# Mutations in a minibinder against a Uma2 family endonuclease

The surface covered by the binder spanned a helical segment, several strands and adjoining loops of the target, a Uma2 family endonuclease (restriction endonuclease fold) from Verrucomicrobiota. All structures and binding outcomes were computational predictions, not measurements.

Target sequence: MSEAYEEVIQGEMVSRRPPPLAHETLVNRLHALVATALGPNAALQLLPPRASLQLADDCVLRPDLTVVRTAPELAGSARLYLVAEVLLPGDHHLDTFVKKQLWSDLRLPRLWMVDPRYLNVEVYGLGEYGFTLEDILAHHHPLTDPELPGLGCSMDELFARL

Starting binder: MLFYEKIFLYFLKKLNPENQEIIKKRLKAQLETILEEFEKTGDIKEFKKKYFEMMKDLLEQFLYEYFKNNEELLKEIKKVFDKAEKELK

Modelled complex:
Amino acid sequence: MSEAYEEVIQGEMVSRRPPPLAHETLVNRLHALVATALGPNAALQLLPPRASLQLADDCVLRPDLTVVRTAPELAGSARLYLVAEVLLPGDHHLDTFVKKQLWSDLRLPRLWMVDPRYLNVEVYGLGEYGFTLEDILAHHHPLTDPELPGLGCSMDELFARL
Amino acid sequence: MLFYEKIFLYFLKKLNPENQEIIKKRLKAQLETILEEFEKTGDIKEFKKKYFEMMKDLLEQFLYEYFKNNEELLKEIKKVFDKAEKELK
Repeated sequence: MSEAYEEVIQGEMVSRRPPPLAHETLVNRLHALVATALGPNAALQLLPPRASLQLADDCVLRPDLTVVRTAPELAGSARLYLVAEVLLPGDHHLDTFVKKQLWSDLRLPRLWMVDPRYLNVEVYGLGEYGFTLEDILAHHHPLTDPELPGLGCSMDELFARL
Repeated sequence: MLFYEKIFLYFLKKLNPENQEIIKKRLKAQLETILEEFEKTGDIKEFKKKYFEMMKDLLEQFLYEYFKNNEELLKEIKKVFDKAEKELK
């Protein structure tokens, strides 16, 4: 059984409800897919689900999936490569918007917003002025990433039997 | 057309063309998903609920993205959707 957890956003503690079983099943699938796609790639590292990330004095986030760069000269948020957030049922849209803006302000290169309500994934890349929506994946569209060449699970496969 | 749908279209038209296209793309993808579920189940009550939630989600999202400095507007829009939600029940 999963447990509630806390994040700190703009200095305020935000309690997150215990994720339901379906949410955790999806998070585990994403981790398995990314781990397989990474294989022996030493340049990237997949962190445990909801690893605690101290990103600023007033910001502690615990994303469902985090991939970081292993280069020793990188520190803090500069290490971040990819975050995936799986939306919980009943999440407030303010929280979703605020978290996307936080990731954009931290210059995160890749963000996946996974929405089991609509069985889609929004893929964001970082542009000069913040996130650019690169694609909305649905149905047979595969989940792909330039630095994860073995990745290719369709949305139908990702969201099956939840 | 219901009043909340008129509000959605009013604000959609105020966005520049690039942002309009983003919202239209989201709407298309999300609507296809809930229509496919309706085709499988035939549950019109569930479809109406999901359609309302989708429209509310989309409007709130793009208001925050493009109109975030107007808290009074956001409050009034929330009232419109809360009233419409009661009428669906």

The binder had 89 residues, and every higher-numbered residue named here belongs to the target. Binder helix 2 lay across the target's strand residues L119, E122, Y124, D135 and I136, while helix 3 met the helical H93, L94, F97 and K100. Both reached the loop residue Y118. Each variant was made from and compared with the reference, the best design up to that point.

## A29V and E53D

A29 in helix 2 grazed target I136, and E53 in helix 3 grazed Y118. The predicted effect was positive, and the variant became the reference. V29 rested against N120 and I136, while D53 stayed peripheral. The branched valine probably filled space that alanine had left open, although neither mutation was tested alone.

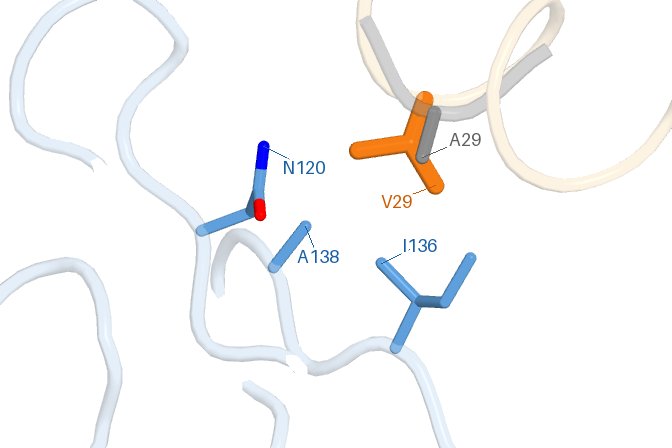
A29V beside target N120, I136 and A138, with the old side chain gray, the new one orange and target residues blue. The close-ups each come from a single predicted structure, whose polar contacts are dashed; the text goes by what most predictions agree on, which may be fewer bonds.

## V29S and E65S

V29 contacted target N120 and I136, while E65 in helix 3 lay against F97 and formed a salt bridge with K100. The pair had a negative predicted effect and was dropped. S29 only brushed its neighbors, and S65 kept F97 but lost the bridge. Reduced nonpolar contact, the missing charge pair or both could have been responsible.

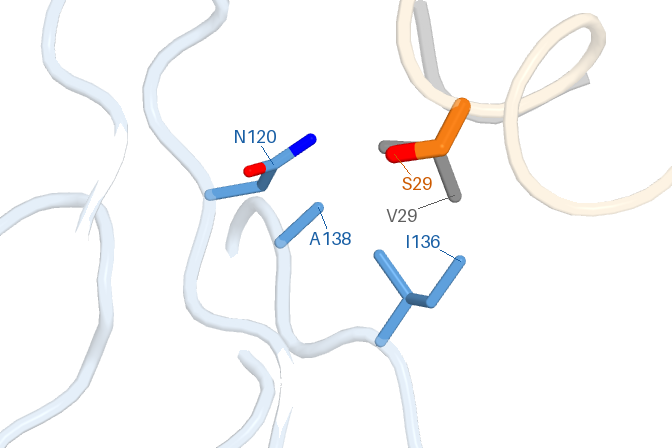
V29S with target N120, I136 and A138.

## T33A and K50R

T33 in helix 2 touched target Y118 and L119 and hydrogen-bonded to the Y118 backbone; K50 in helix 3 scarcely reached Y118. The predicted effect was positive, so both mutations were carried forward. A33 kept the packing without the hydrogen bond, and R50 bonded to the R117 backbone. Alanine may have fitted more easily against the loop, and it also favors helices more than threonine does.

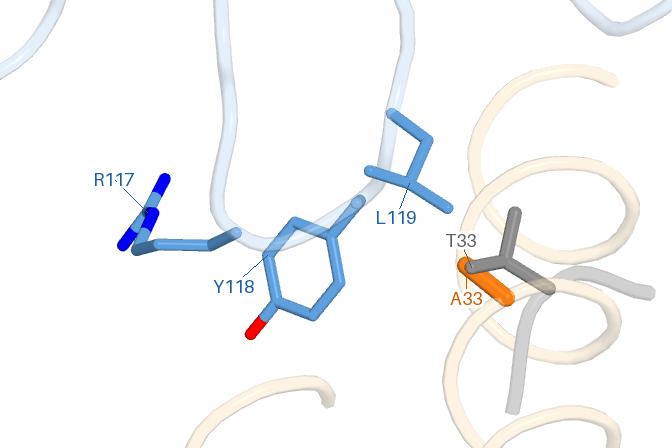
T33A with target R117, Y118 and L119.

## M54Y and Q61N

In helix 3, M54 lay against target Y118 and hydrogen-bonded to it through its own backbone, while Q61 contacted F97. A large negative effect was predicted, and the reference was retained. Y54 still touched Y118 but lacked that bond, and N61 bonded to H93. Elsewhere, V29 lost N120 and A138, and E32 lost H139, suggesting that the bulkier tyrosine disturbed the seating of helix 2.

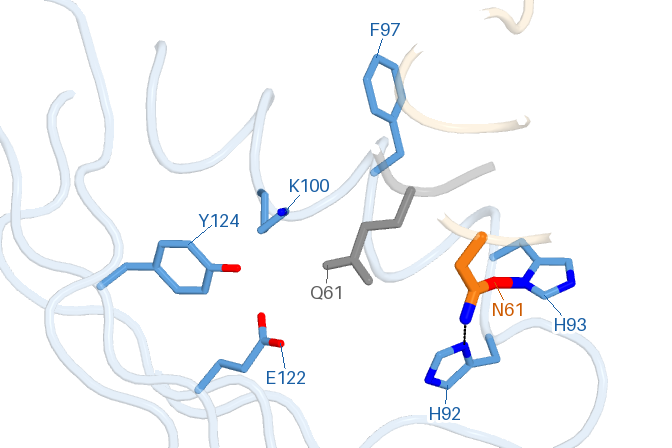
Q61N with target H93, F97, K100 and E122.

## K25M and D57P

K25 in helix 2 paired with target D135 and touched I136. D57 in helix 3 formed a salt bridge with R117 and hydrogen bonds with H93 and Y118. The predicted effect was strongly negative, and the variant was discarded. It could not be placed reliably on the target. Both charged partners had been removed, and proline probably also distorted helix 3.

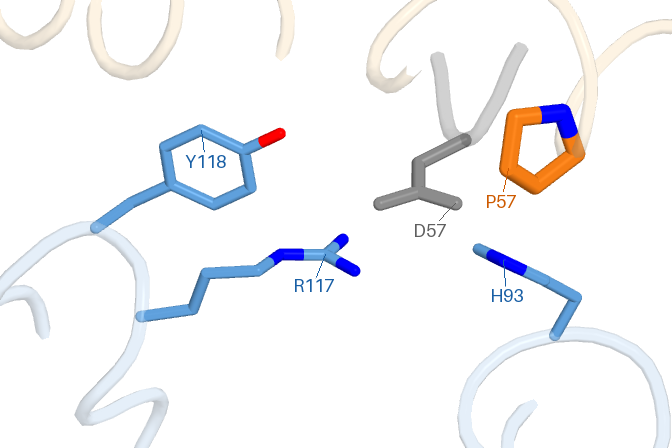
D57P with target H93, R117 and Y118.

## R50L and Q61N

R50 hydrogen-bonded to the backbone of target R117, and Q61 lay against F97. The predicted effect was neutral, leaving the reference in place. L50 only skimmed Y118, while N61 touched and bonded to H93. Unless the mutations offset each other, the R50 bond mattered little, and M54Y was the likelier cause of the earlier loss with Q61N.

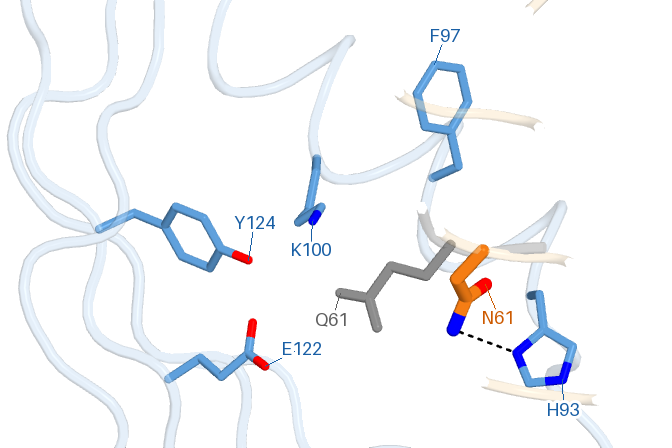
Q61N with target H93, F97, K100 and E122.

## E32D and D53S

E32 in helix 2 hydrogen-bonded to target H139, and D53 sat at the fringe of Y118. The predicted effect was negligible, and neither mutation was kept. The shorter D32 hardly reached H139, and S53 remained marginal. These edge positions apparently contributed little.

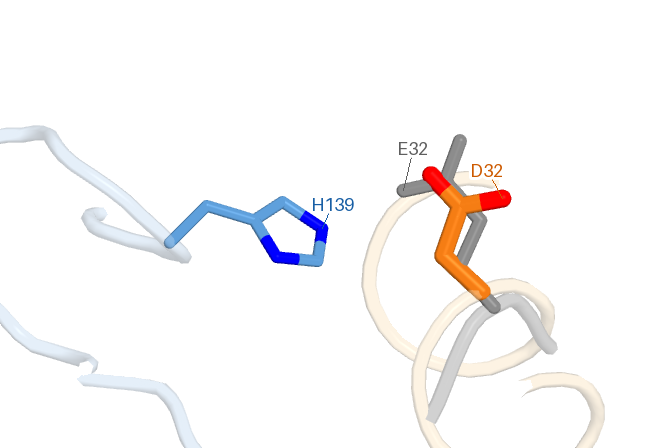
E32D with target H139.

## I22M and R26S

In helix 2, I22 lightly touched target L133 and I136. R26 formed a salt bridge with E122, hydrogen-bonded to Y124 and lay against I136, close to the like-charged K100. The predicted effect was large and negative, so the pair was rejected. M22 made fuller contact with L133 and I136, but S26 was too short to preserve the arginine's interactions. The D57–Y118 and E65–K100 bonds also vanished, suggesting that R26 helped to position both helices.

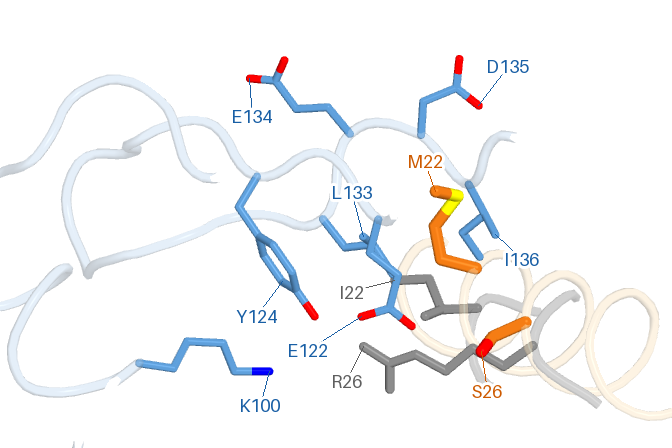
R26S and I22M with target K100, E122, Y124, L133 and I136.

## R26K and I34W

R26 engaged target E122, Y124 and I136, and I34 in helix 2 rested on Y118. This variant, with a strongly negative predicted effect, was not kept. No dependable binding arrangement emerged. Lysine retained the charge but perhaps could not bridge E122 and Y124 as a guanidinium group could; alternatively, tryptophan may have crowded Y118.

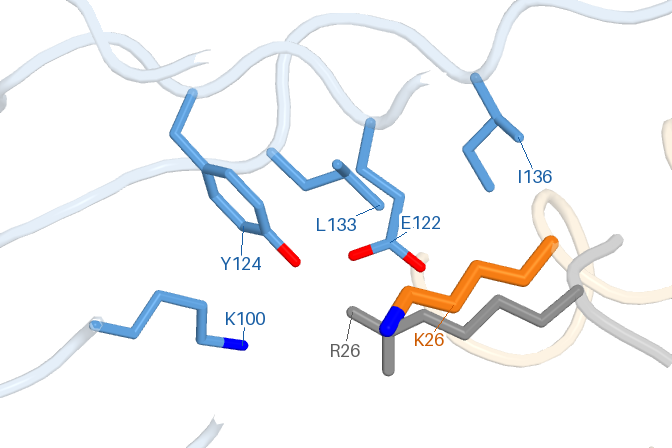
R26K with target K100, E122, Y124 and I136.

## Q30F and Y64E

Q30 in helix 2 contacted target Y118, and Y64 in helix 3 contacted F97. Together the mutations had a positive predicted effect and gave a new reference. F30 lay against Y118, which D57 now also packed against. E64 touched H93, L94 and F97 and hydrogen-bonded to the L94 backbone. Aromatic contact with the tyrosine and the added backbone bond were both plausible contributors.

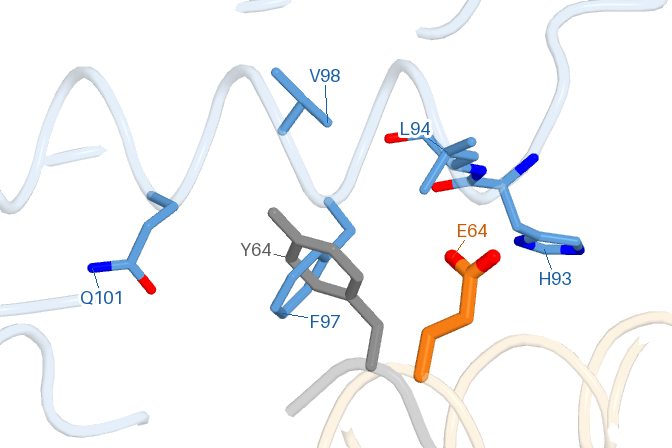
Y64E with target H93, L94 and F97.

## I34V and Q61I

I34 rested on target Y118, while Q61 now only brushed H93 and E122. The predicted effect was negative, and the reference stood. V34 made no persistent target contact, I61 met F97, and the binder shifted. Binder E18 and I22 engaged L133, but K25 lost its bridge to D135 and V29 lost N120 and A138. The new contacts apparently did not make up for those given up.

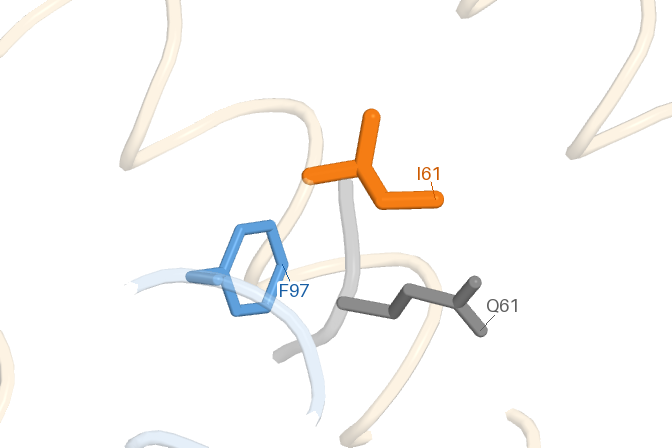
Q61I with target F97, the old binder laid onto the new pose.

## R26Q and D57N

R26 paired with target E122 and bonded to Y124; D57 paired with R117 and both touched and bonded to Y118. The prediction showed a large negative effect, and the variant was set aside. Its position on the target was uncertain. Both amides could still form hydrogen bonds, so charge or precise geometry probably mattered at one or both sites.

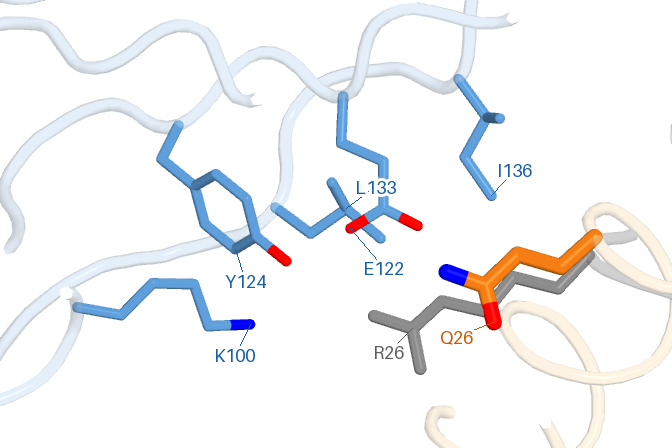
R26Q with target K100, E122 and Y124, the variant laid onto the reference pose.

## N16F and E64R

N16, in a binder loop, had no lasting target contact. E64 touched target H93, L94 and F97 and bonded to the L94 backbone. The effect was predicted to be negative, and neither mutation was adopted. F16 remained off the interface, while R64 kept L94 and F97 but lost H93 and the bond. Arginine's inability to accept a backbone hydrogen bond was a likely cause.

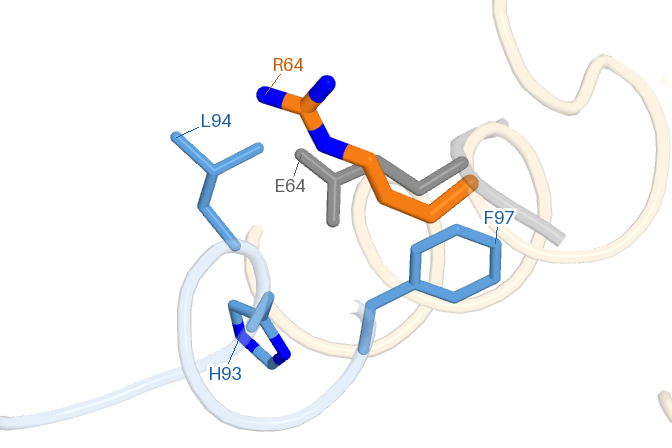
E64R with target H93, L94 and F97.

## E64I and E65I

E64 bonded to the backbone of target L94, and E65 touched F97 and paired with K100. A negative predicted effect left the reference unchanged. I64 still met H93, L94 and F97 but could not form the bond, and I65 lost steady contact altogether. Despite its exposed leucine and phenylalanine, this patch seemed to reward polar interactions over added hydrophobicity.

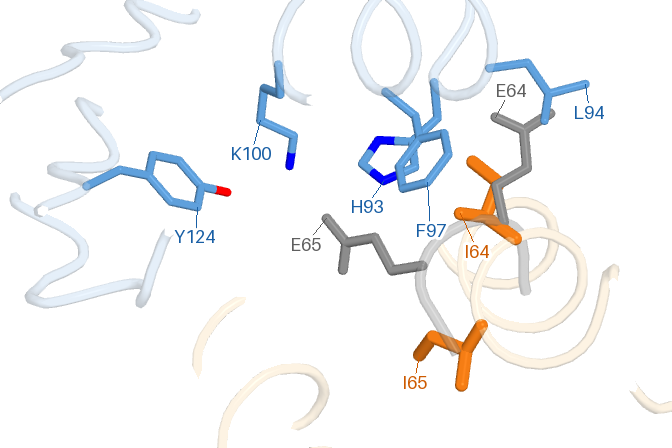
E64I and E65I with target H93, L94, F97 and K100.

## R26L and R50D

R26 contacted target E122, Y124 and I136, and R50 bonded to the R117 backbone. The predicted effect was strongly negative, and the pair was discarded. The model found no trustworthy placement. Leucine could not bond to E122 or Y124, and the earlier tolerance of R50L pointed toward position 26, although aspartate at 50 might have carried its own cost.

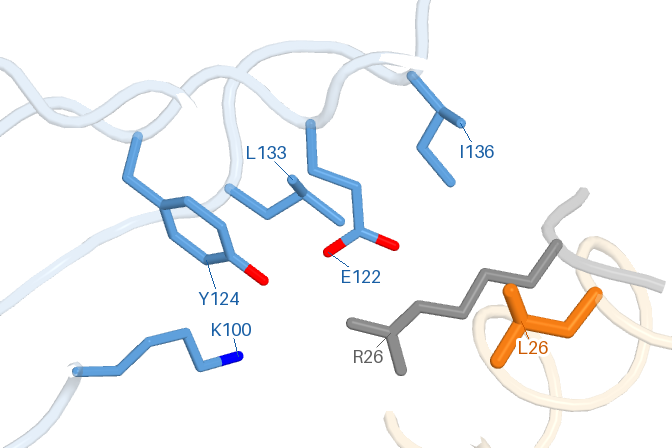
R26L with target K100, E122 and Y124, the variant laid onto the reference pose.

## R26M and E65V

R26 and E65 formed salt bridges with target E122 and K100, respectively. Replacing them had a large negative predicted effect, so the reference remained. The complex could not be modelled with confidence. Methionine offered length without charge, and valine could not pair with K100, so both helices probably lost an anchor.

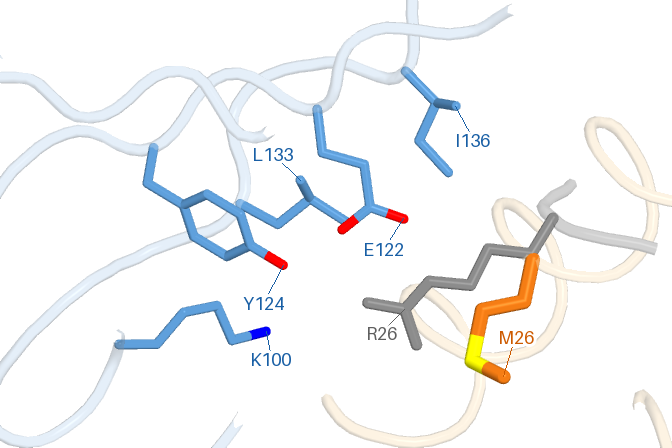
R26M with target K100, E122 and Y124, the variant laid onto the reference pose.

## The final design and what the target favored

The best design combined A29V, Q30F, T33A, K50R, E53D and Y64E. Its interface was confidently modelled, and its predicted binding was far better than that of the starting design.

Final binder: MLFYEKIFLYFLKKLNPENQEIIKKRLKVFLEAILEEFEKTGDIKEFKKRYFDMMKDLLEQFLEEYFKNNEELLKEIKKVFDKAEKELK

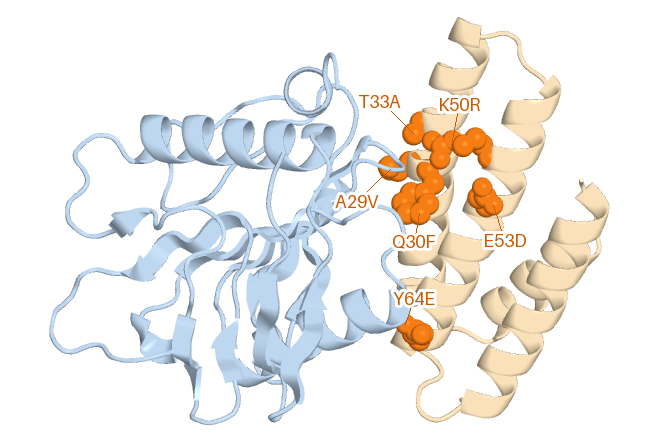
The whole final complex, with the target pale blue, the binder pale orange and side chains that differ from the start as orange spheres.

The predictions favored arginine at binder position 26, spanning target E122 and Y124. Every variant that replaced it fared far worse, although each carried a second mutation. They also favored keeping D57 against R117 and Y118, E65 against K100 and, on thinner evidence, K25 against D135. Glutamate at 64 appeared to suit the backbone of L94.

Between these polar anchors, the preferred side chains were nonpolar and closely fitted: valine at 29 against N120, I136 and A138, and F30, A33, I34 and M54 around Y118. Binder positions 32, 50 and 53 tolerated some substitutions. The predictions argued against neutralizing the salt bridges, shrinking 29 or 34, placing large aromatics at 34 or 54, and introducing proline into helix 3.